Engineer: The surface this binder covers is a mostly hydrophobic stretch of helices and loops, with a few charged residues, on a DUF3969 family protein from Duganella.

The target sequence is: MTRTSDPGQDFPPSAYAICNLLLLMPHLPLTTESEVDYGAADPALLVQLADAGDAALLIIHIGTAAVGRLLARAATDPFGEEELADVVESLGWLVAELNDLATVAHKISGRCRQLTYDYAPEIASSLPLAKP

The starting minibinder, 69 residues long, is: MEELLEEFDEAADDGDVAKIMRVAKELLEEAMDSDDPEIRLIVILIVARVFAYIFDDDGSRRRRRRRRR

The two are predicted to dock like this:
Amino acid sequence: MTRTSDPGQDFPPSAYAICNLLLLMPHLPLTTESEVDYGAADPALLVQLADAGDAALLIIHIGTAAVGRLLARAATDPFGEEELADVVESLGWLVAELNDLATVAHKISGRCRQLTYDYAPEIASSLPLAKP
Amino acid sequence: MEELLEEFDEAADDGDVAKIMRVAKELLEEAMDSDDPEIRLIVILIVARVFAYIFDDDGSRRRRRRRRR
Repeated sequence: MTRTSDPGQDFPPSAYAICNLLLLMPHLPLTTESEVDYGAADPALLVQLADAGDAALLIIHIGTAAVGRLLARAATDPFGEEELADVVESLGWLVAELNDLATVAHKISGRCRQLTYDYAPEIASSLPLAKP
Repeated sequence: MEELLEEFDEAADDGDVAKIMRVAKELLEEAMDSDDPEIRLIVILIVARVFAYIFDDDGSRRRRRRRRR
């Protein structure tokens, strides 16, 4: 029993998890040395970053597992050797880059959760994320 | 898109973190409007690579910068 909302709200919630994380990260304040200053950030932003990092990490893990399963099936079915080699090389670079991103997402989520472990969201949840 | 990509590359080469963040947001917003999944993937990977370098605080970034001098 599901009702269809507006077309723009039927997107799967996790379909854009990586992009959502990347769009939130520029809102973090920087020190005078141009390093990220988590301590100066709004706690509501930190909670949103932690949630986005967790969602991105989950999607990367699921996607990497799916790629691995597809590669295992491909190894048991004959394909043209040239086509398979090109696919394996491309997927290898993609997995490497996604794993680097997963490492960052994990660090961001952990740092943000640590800084907000005693945050009371019902008091501060009135702060909008994207607009001043 | 090509102008934003050039601007992003310039900011990354300069190490200008504030500009990297601003241009990355513009790039991602434009990619989401395109409805082309290939363009979205390419932009996500480009931004993610640079962000992974910026947010990598395990010390490897500092060592690479010193070796350039």

How do they meet?

Analyst: All structures and outcomes here are computed, with nothing measured in a lab. From binder helix 2, V17 rests on target L30 and S34, M21 on P26, L28 on L22 and L23, and M32 on Y16 and C19. From helix 3, I44, V47 and F51 gather around target L22, while F55 lies against target M25, L28, V36, V104 and I108. Binder R49 and D56 form salt bridges with target E97 and K107, respectively.

Engineer: Round 1 swaps binder I to L at position 44 and F to Y at position 55. My budget covers only improved binding. Does this qualify?

Analyst: It doesn't; predicted binding falls sharply. The variant cannot be placed reliably on the target. Leucine reshapes a contact with target C19 and L22, and tyrosine brings a hydroxyl to a hydrophobic patch, so either could be responsible.

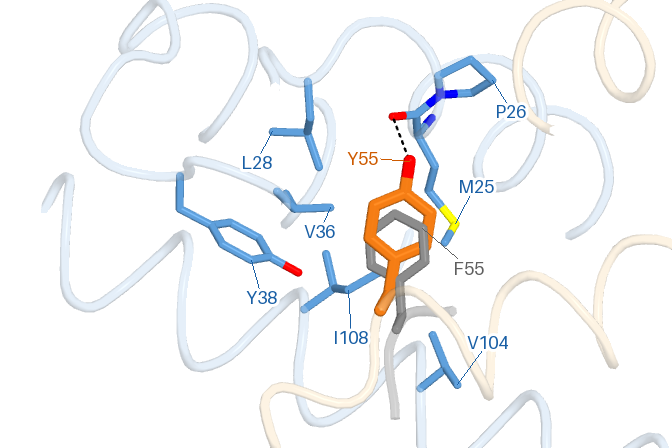
F to Y at position 55, with the old side chain gray, the new one orange and target residues, including M25, V36 and I108, blue. Here and below, any dashes link polar atoms that lie close in one sampled model; the discussion ignores those that don't recur across predictions.

Engineer: Round 2 swaps V to S at position 17, M to L at position 21 and F to L at position 55. Predict the consequence for target engagement.

Analyst: Probably much weaker engagement, with no dependable bound structure. Serine offers less nonpolar surface to target L30, and leucine may fill the space of binder F55 poorly, but the effects cannot be separated.

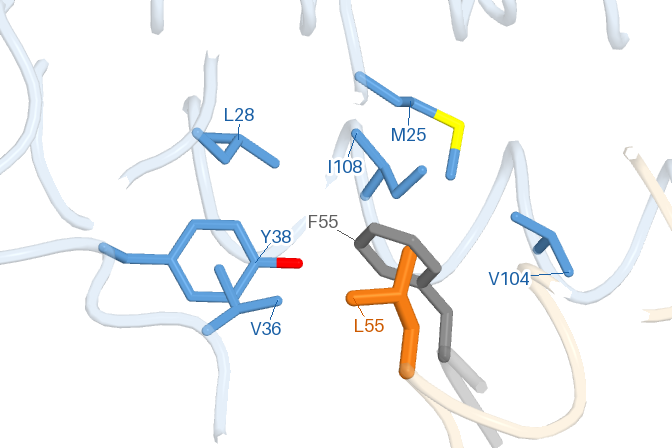
F to L at position 55, near target M25, L28 and V104.

Engineer: Round 3 swaps K to L at position 25, M to Y at position 32 and F to M at position 55. Does it outperform the current lead?

Analyst: No, it is predicted to underperform badly, and its placement is uncertain. Leucine cannot make the hydrogen bond from binder K25 to target H27, tyrosine adds bulk beside target Y16 and C19, and position 55 loses its ring. Any of these might hurt.

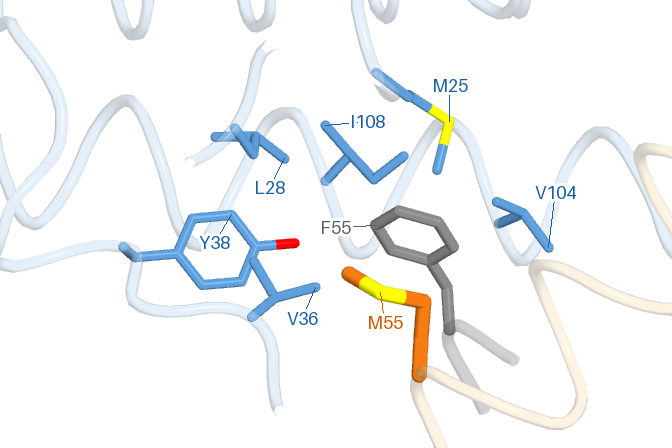
F to M at position 55, near target M25, V36 and I108.

Engineer: Round 4 swaps R to Y at position 40 and F to W at position 51. Does that reduce the binder's hold?

Analyst: Yes, the modelled hold is greatly reduced, and no trustworthy arrangement emerges. Binder R40 only grazes target Y16, whereas F51 sits against target L22, M25 and P26. Tryptophan may be too large there, though it is not tried alone.

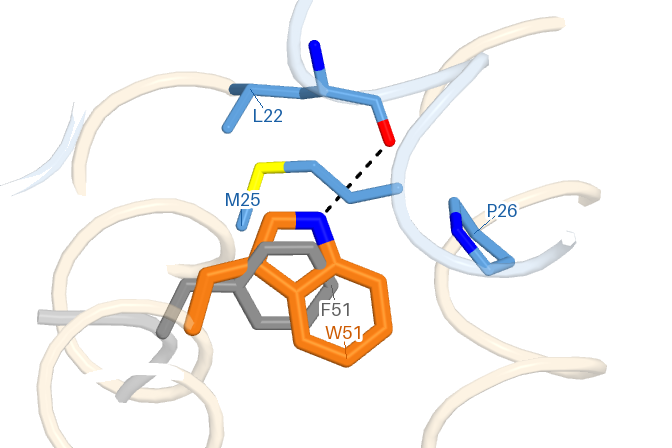
F to W at position 51, beside target L22, M25 and P26.

Engineer: Round 5 swaps M to K at position 21 and R to L at position 40. Which binds more strongly, this or the current lead?

Analyst: The lead is predicted to be stronger. The variant's contacts are unresolved, but a charged lysine plausibly suits the nonpolar ring of target P26 less well than methionine does.

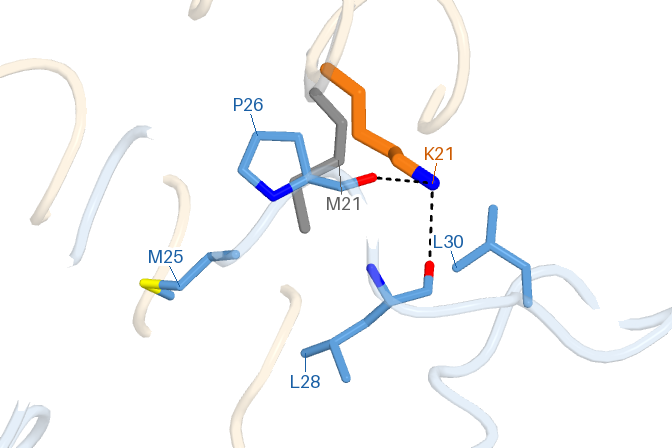
M to K at position 21, near target P26 and L30.

Engineer: Round 6 swaps V to T at position 17, L to A at position 28 and A to V at position 48. Does it earn a place in my budget?

Analyst: It doesn't; computed binding drops steeply, leaving no clear docking position. Alanine probably cannot cover target L22 and L23 as leucine does. Added polarity near target L30 or bulk near L101 may also contribute.

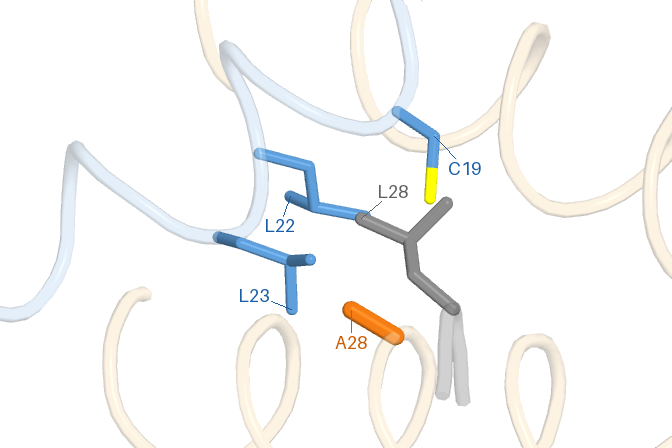
L to A at position 28, beside target C19, L22 and L23.

Engineer: Round 7 swaps M to F at position 21 and V to E at position 50. What happens to engagement?

Analyst: It is predicted to strengthen, and this becomes the current lead. Binder F21 keeps methionine's contact with target P26 and also reaches L30, suggesting that a broad ring suits this nonpolar spot. Position 50 has no consistent target contact before or after, though an indirect effect is possible. Elsewhere, binder F55 gains target Y38, and binder D58 forms a salt bridge with target K107.

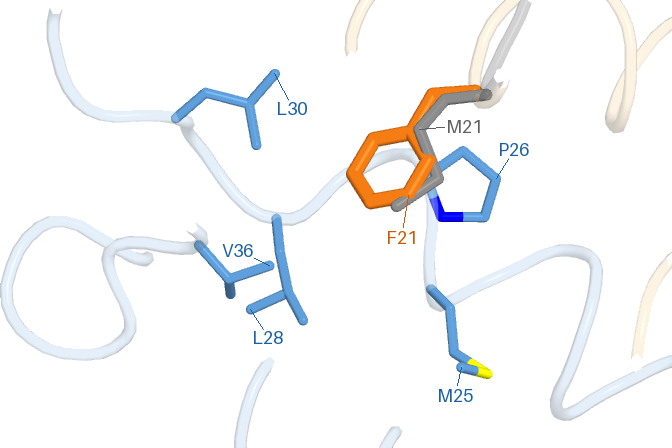
M to F at position 21, near target P26 and L30.

Engineer: Round 8 swaps A to E at position 52 and F to L at position 55. Is it fair to say it beats the lead?

Analyst: No, it falls far short in the prediction. Binder A52 only brushes target V104; glutamate meets T103 and V104 but sits near target D100, where like charges probably repel. Binder L55 picks up target V104 and K107 while losing L28, V36 and Y38. The hydrogen bond to target H27 and binder D58's salt bridge also go.

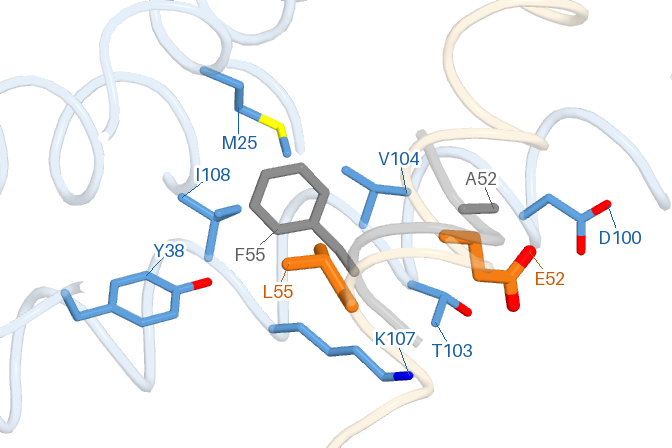
F to L at position 55 and A to E at position 52, near target M25, D100 and V104.

Engineer: Round 9 swaps K to T at position 25, M to L at position 32 and F to Y at position 51. Does the hold loosen?

Analyst: No, the predicted hold becomes firmer, and all three swaps carry forward. Binder Y51 preserves the ring contacts with target L22, M25 and P26 and adds a hydrogen bond to the backbone of L22. Binder L32 still covers target Y16 and C19, while T25 gives up the bond to target H27. The new hydrogen bond is a plausible source of the gain, but it is not isolated.

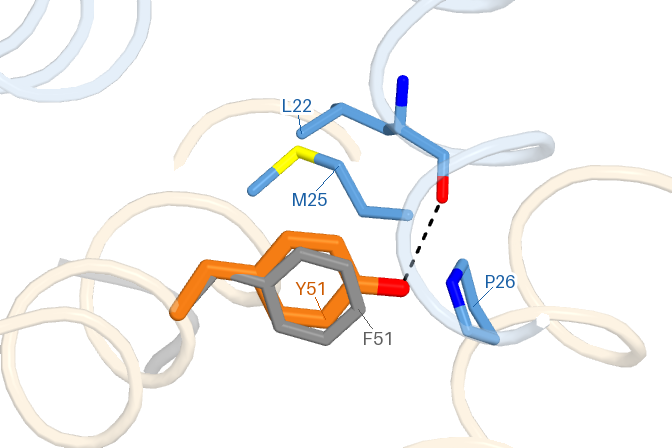
F to Y at position 51, beside target L22, M25 and P26.

Engineer: Round 10 swaps L to Q at position 28 and A to L at position 48. Rank it against the current lead.

Analyst: The lead is computed to bind far more strongly. Binder Q28 still meets target L22 and L23, and binder L48 meets target L101, but Y51 loses its hydrogen bond to the target backbone. A polar amide among leucines, or extra bulk at position 48, may disturb the fit.

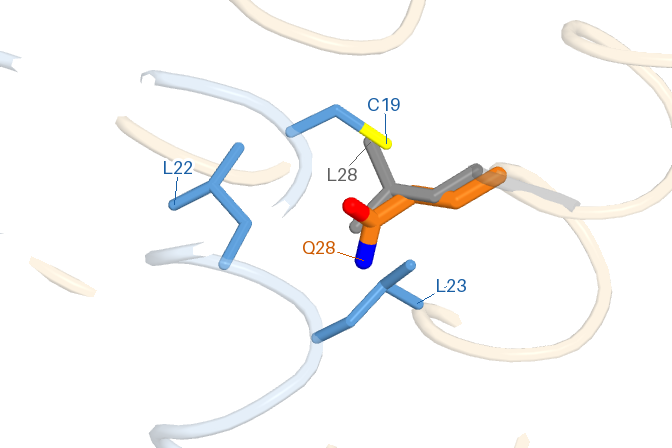
L to Q at position 28, beside target C19, L22 and L23.

Engineer: Round 11 swaps A to V at position 48, R to H at position 49 and F to I at position 55. Does it qualify for the budget?

Analyst: It doesn't; expected binding goes down. Binder V48 adds contacts with target L22 and D100, but H49 loses the salt bridge to target E97. Binder I55 touches target V104, K107 and I108, abandoning M25, L28, V36 and Y38. Those losses may outweigh the additions.

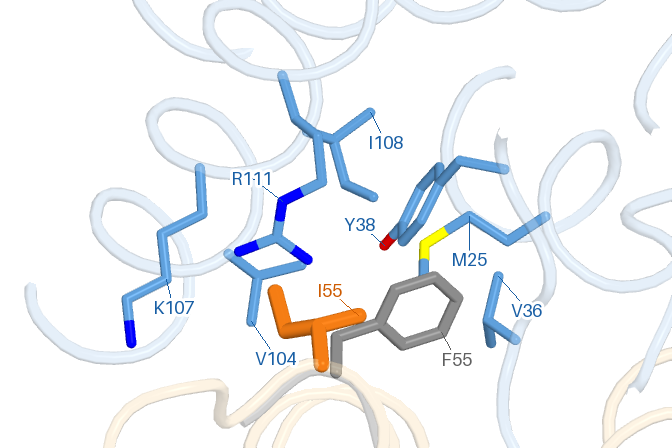
F to I at position 55, near target M25, V104 and I108.

Engineer: Round 12 swaps A to V at position 52 and D to P at position 57. What do you predict for engagement?

Analyst: Probably stronger engagement, making this the current lead. Where alanine hardly reaches target V104, valine nestles against D100, L101 and V104, apparently filling space without the charge that glutamate brings. Proline removes a salt bridge to target R111, while binder R63 gains one to target D100. Either swap could contribute.

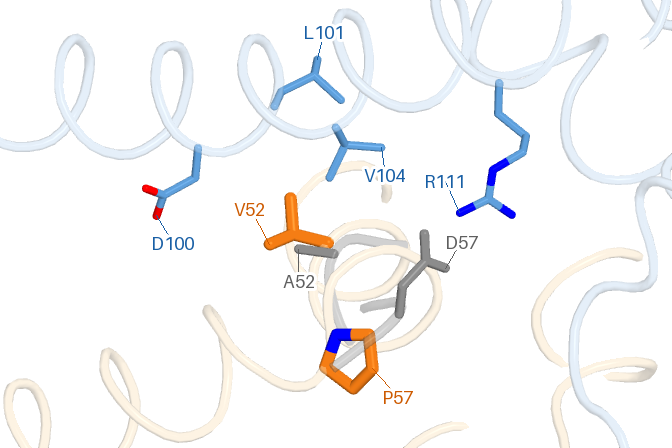
A to V at position 52 and D to P at position 57, with target D100, L101, V104 and R111.

Engineer: Round 13 swaps L to M at position 28 and F to I at position 55. Does this outperform the lead?

Analyst: No, its modelled binding is much poorer. Binder M28 adds target C19, but I55 loses target L28 and V36 while gaining K107. Contacts with target Y16 and L94 also disappear. Isoleucine again seems unable to span the patch that phenylalanine covers.

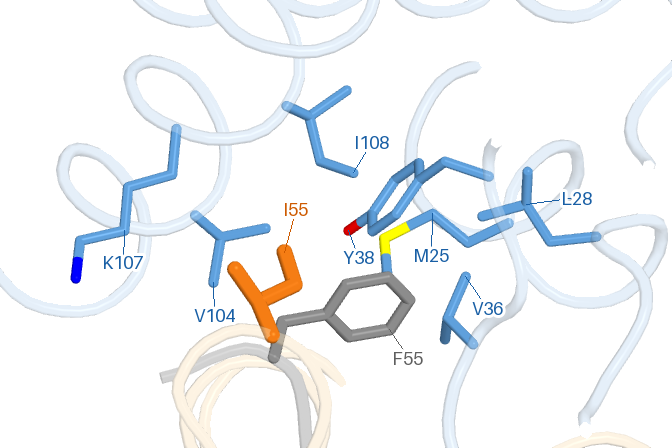
F to I at position 55, near target L28, V36 and K107.

Engineer: Round 14 swaps V to S at position 47 and D to G at position 56. Is the hold reduced?

Analyst: Yes, the predicted hold is reduced. Serine scarcely reaches target L22, and glycine gives up the salt bridge to target K107. Binder R63 also loses target D100. A new backbone hydrogen bond from binder F55 to target K107 apparently fails to compensate.

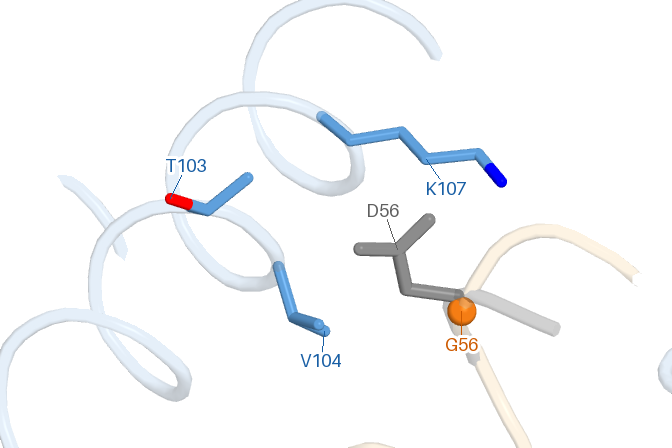
D to G at position 56, near target T103, V104 and K107.

Engineer: Round 15 swaps I to M at position 44, R to Y at position 49 and D to G at position 56. Which is stronger, variant or lead?

Analyst: The lead is expected to bind more strongly. Binder M44 trades target C19 and L22 for I18, and the salt bridges to target E97 and K107 both vanish. Losing that charge pairing is a reasonable explanation, although the shifted packing may matter too.

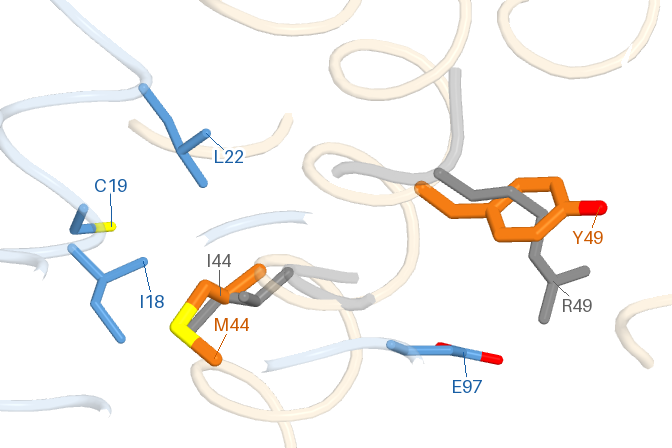
I to M at position 44 and R to Y at position 49, with target I18, C19, L22 and E97.

Engineer: Round 16 swaps V to S at position 17 and L to Y at position 28. Is it worth my budget?

Analyst: It isn't; predicted binding drops heavily. Both positions keep their contacts and add hydrogen bonds to the target backbone, serine at S34 and tyrosine at C19. However, binder L32 loses target Y16 and C19, and binder I44 loses C19 too. The larger ring may displace its neighbours, costing more than the new bonds return.

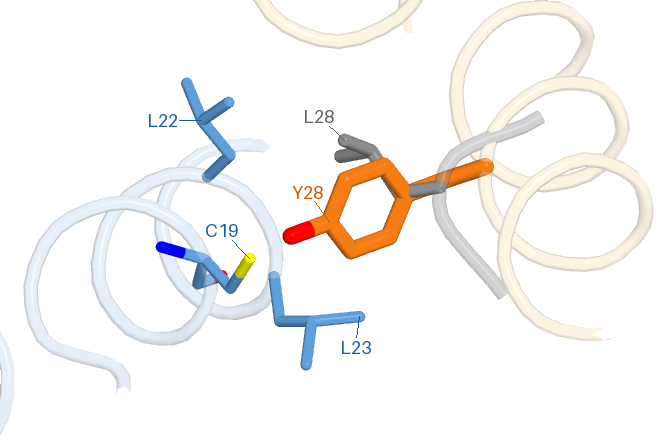
L to Y at position 28, beside target C19, L22 and L23.

Engineer: Which design comes out best overall?

Analyst: The round 12 design, which is predicted to bind far better than the start and has a confidently modelled interface. It carries F21, T25, L32, E50, Y51, V52 and P57.

Its sequence is: MEELLEEFDEAADDGDVAKIFRVATELLEEALDSDDPEIRLIVILIVAREYVYIFDPDGSRRRRRRRRR

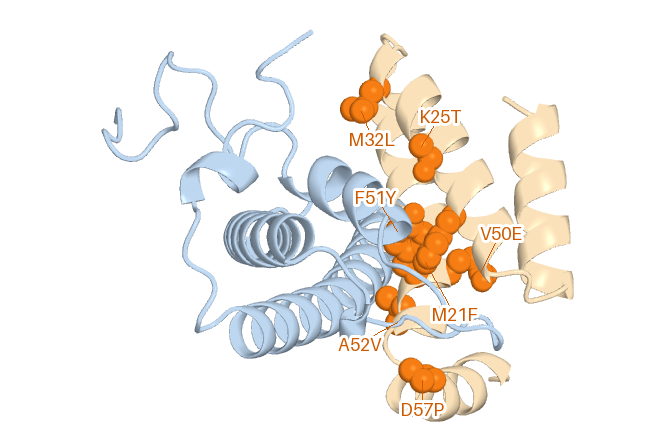
The final complex, with the target pale blue, the binder pale orange and side chains that differ from the start as orange spheres.

Engineer: What does this target want from a binder?

Analyst: The swaps come in groups, so preferences at single positions are inferences. The predictions favor a closely fitted hydrophobic face with three binder rings: F21 over target P26 and L30, Y51 bonding to the backbone of target L22, and F55 spanning target M25, L28, V36, V104 and I108. Around these they favor aliphatic side chains at binder V17, L28, L32, I44, L45, V47 and V52, with a small A48. Binder R49, D56 and R63 supply opposite charges for target E97, K107 and D100.

They disfavor every tried variant that replaces binder F55, L28 or A48, as well as those that put a negative charge beside target D100 or remove the salt bridges of binder R49 or D56. Extra hydrogen bonds appear favorable only when the surrounding packing largely survives.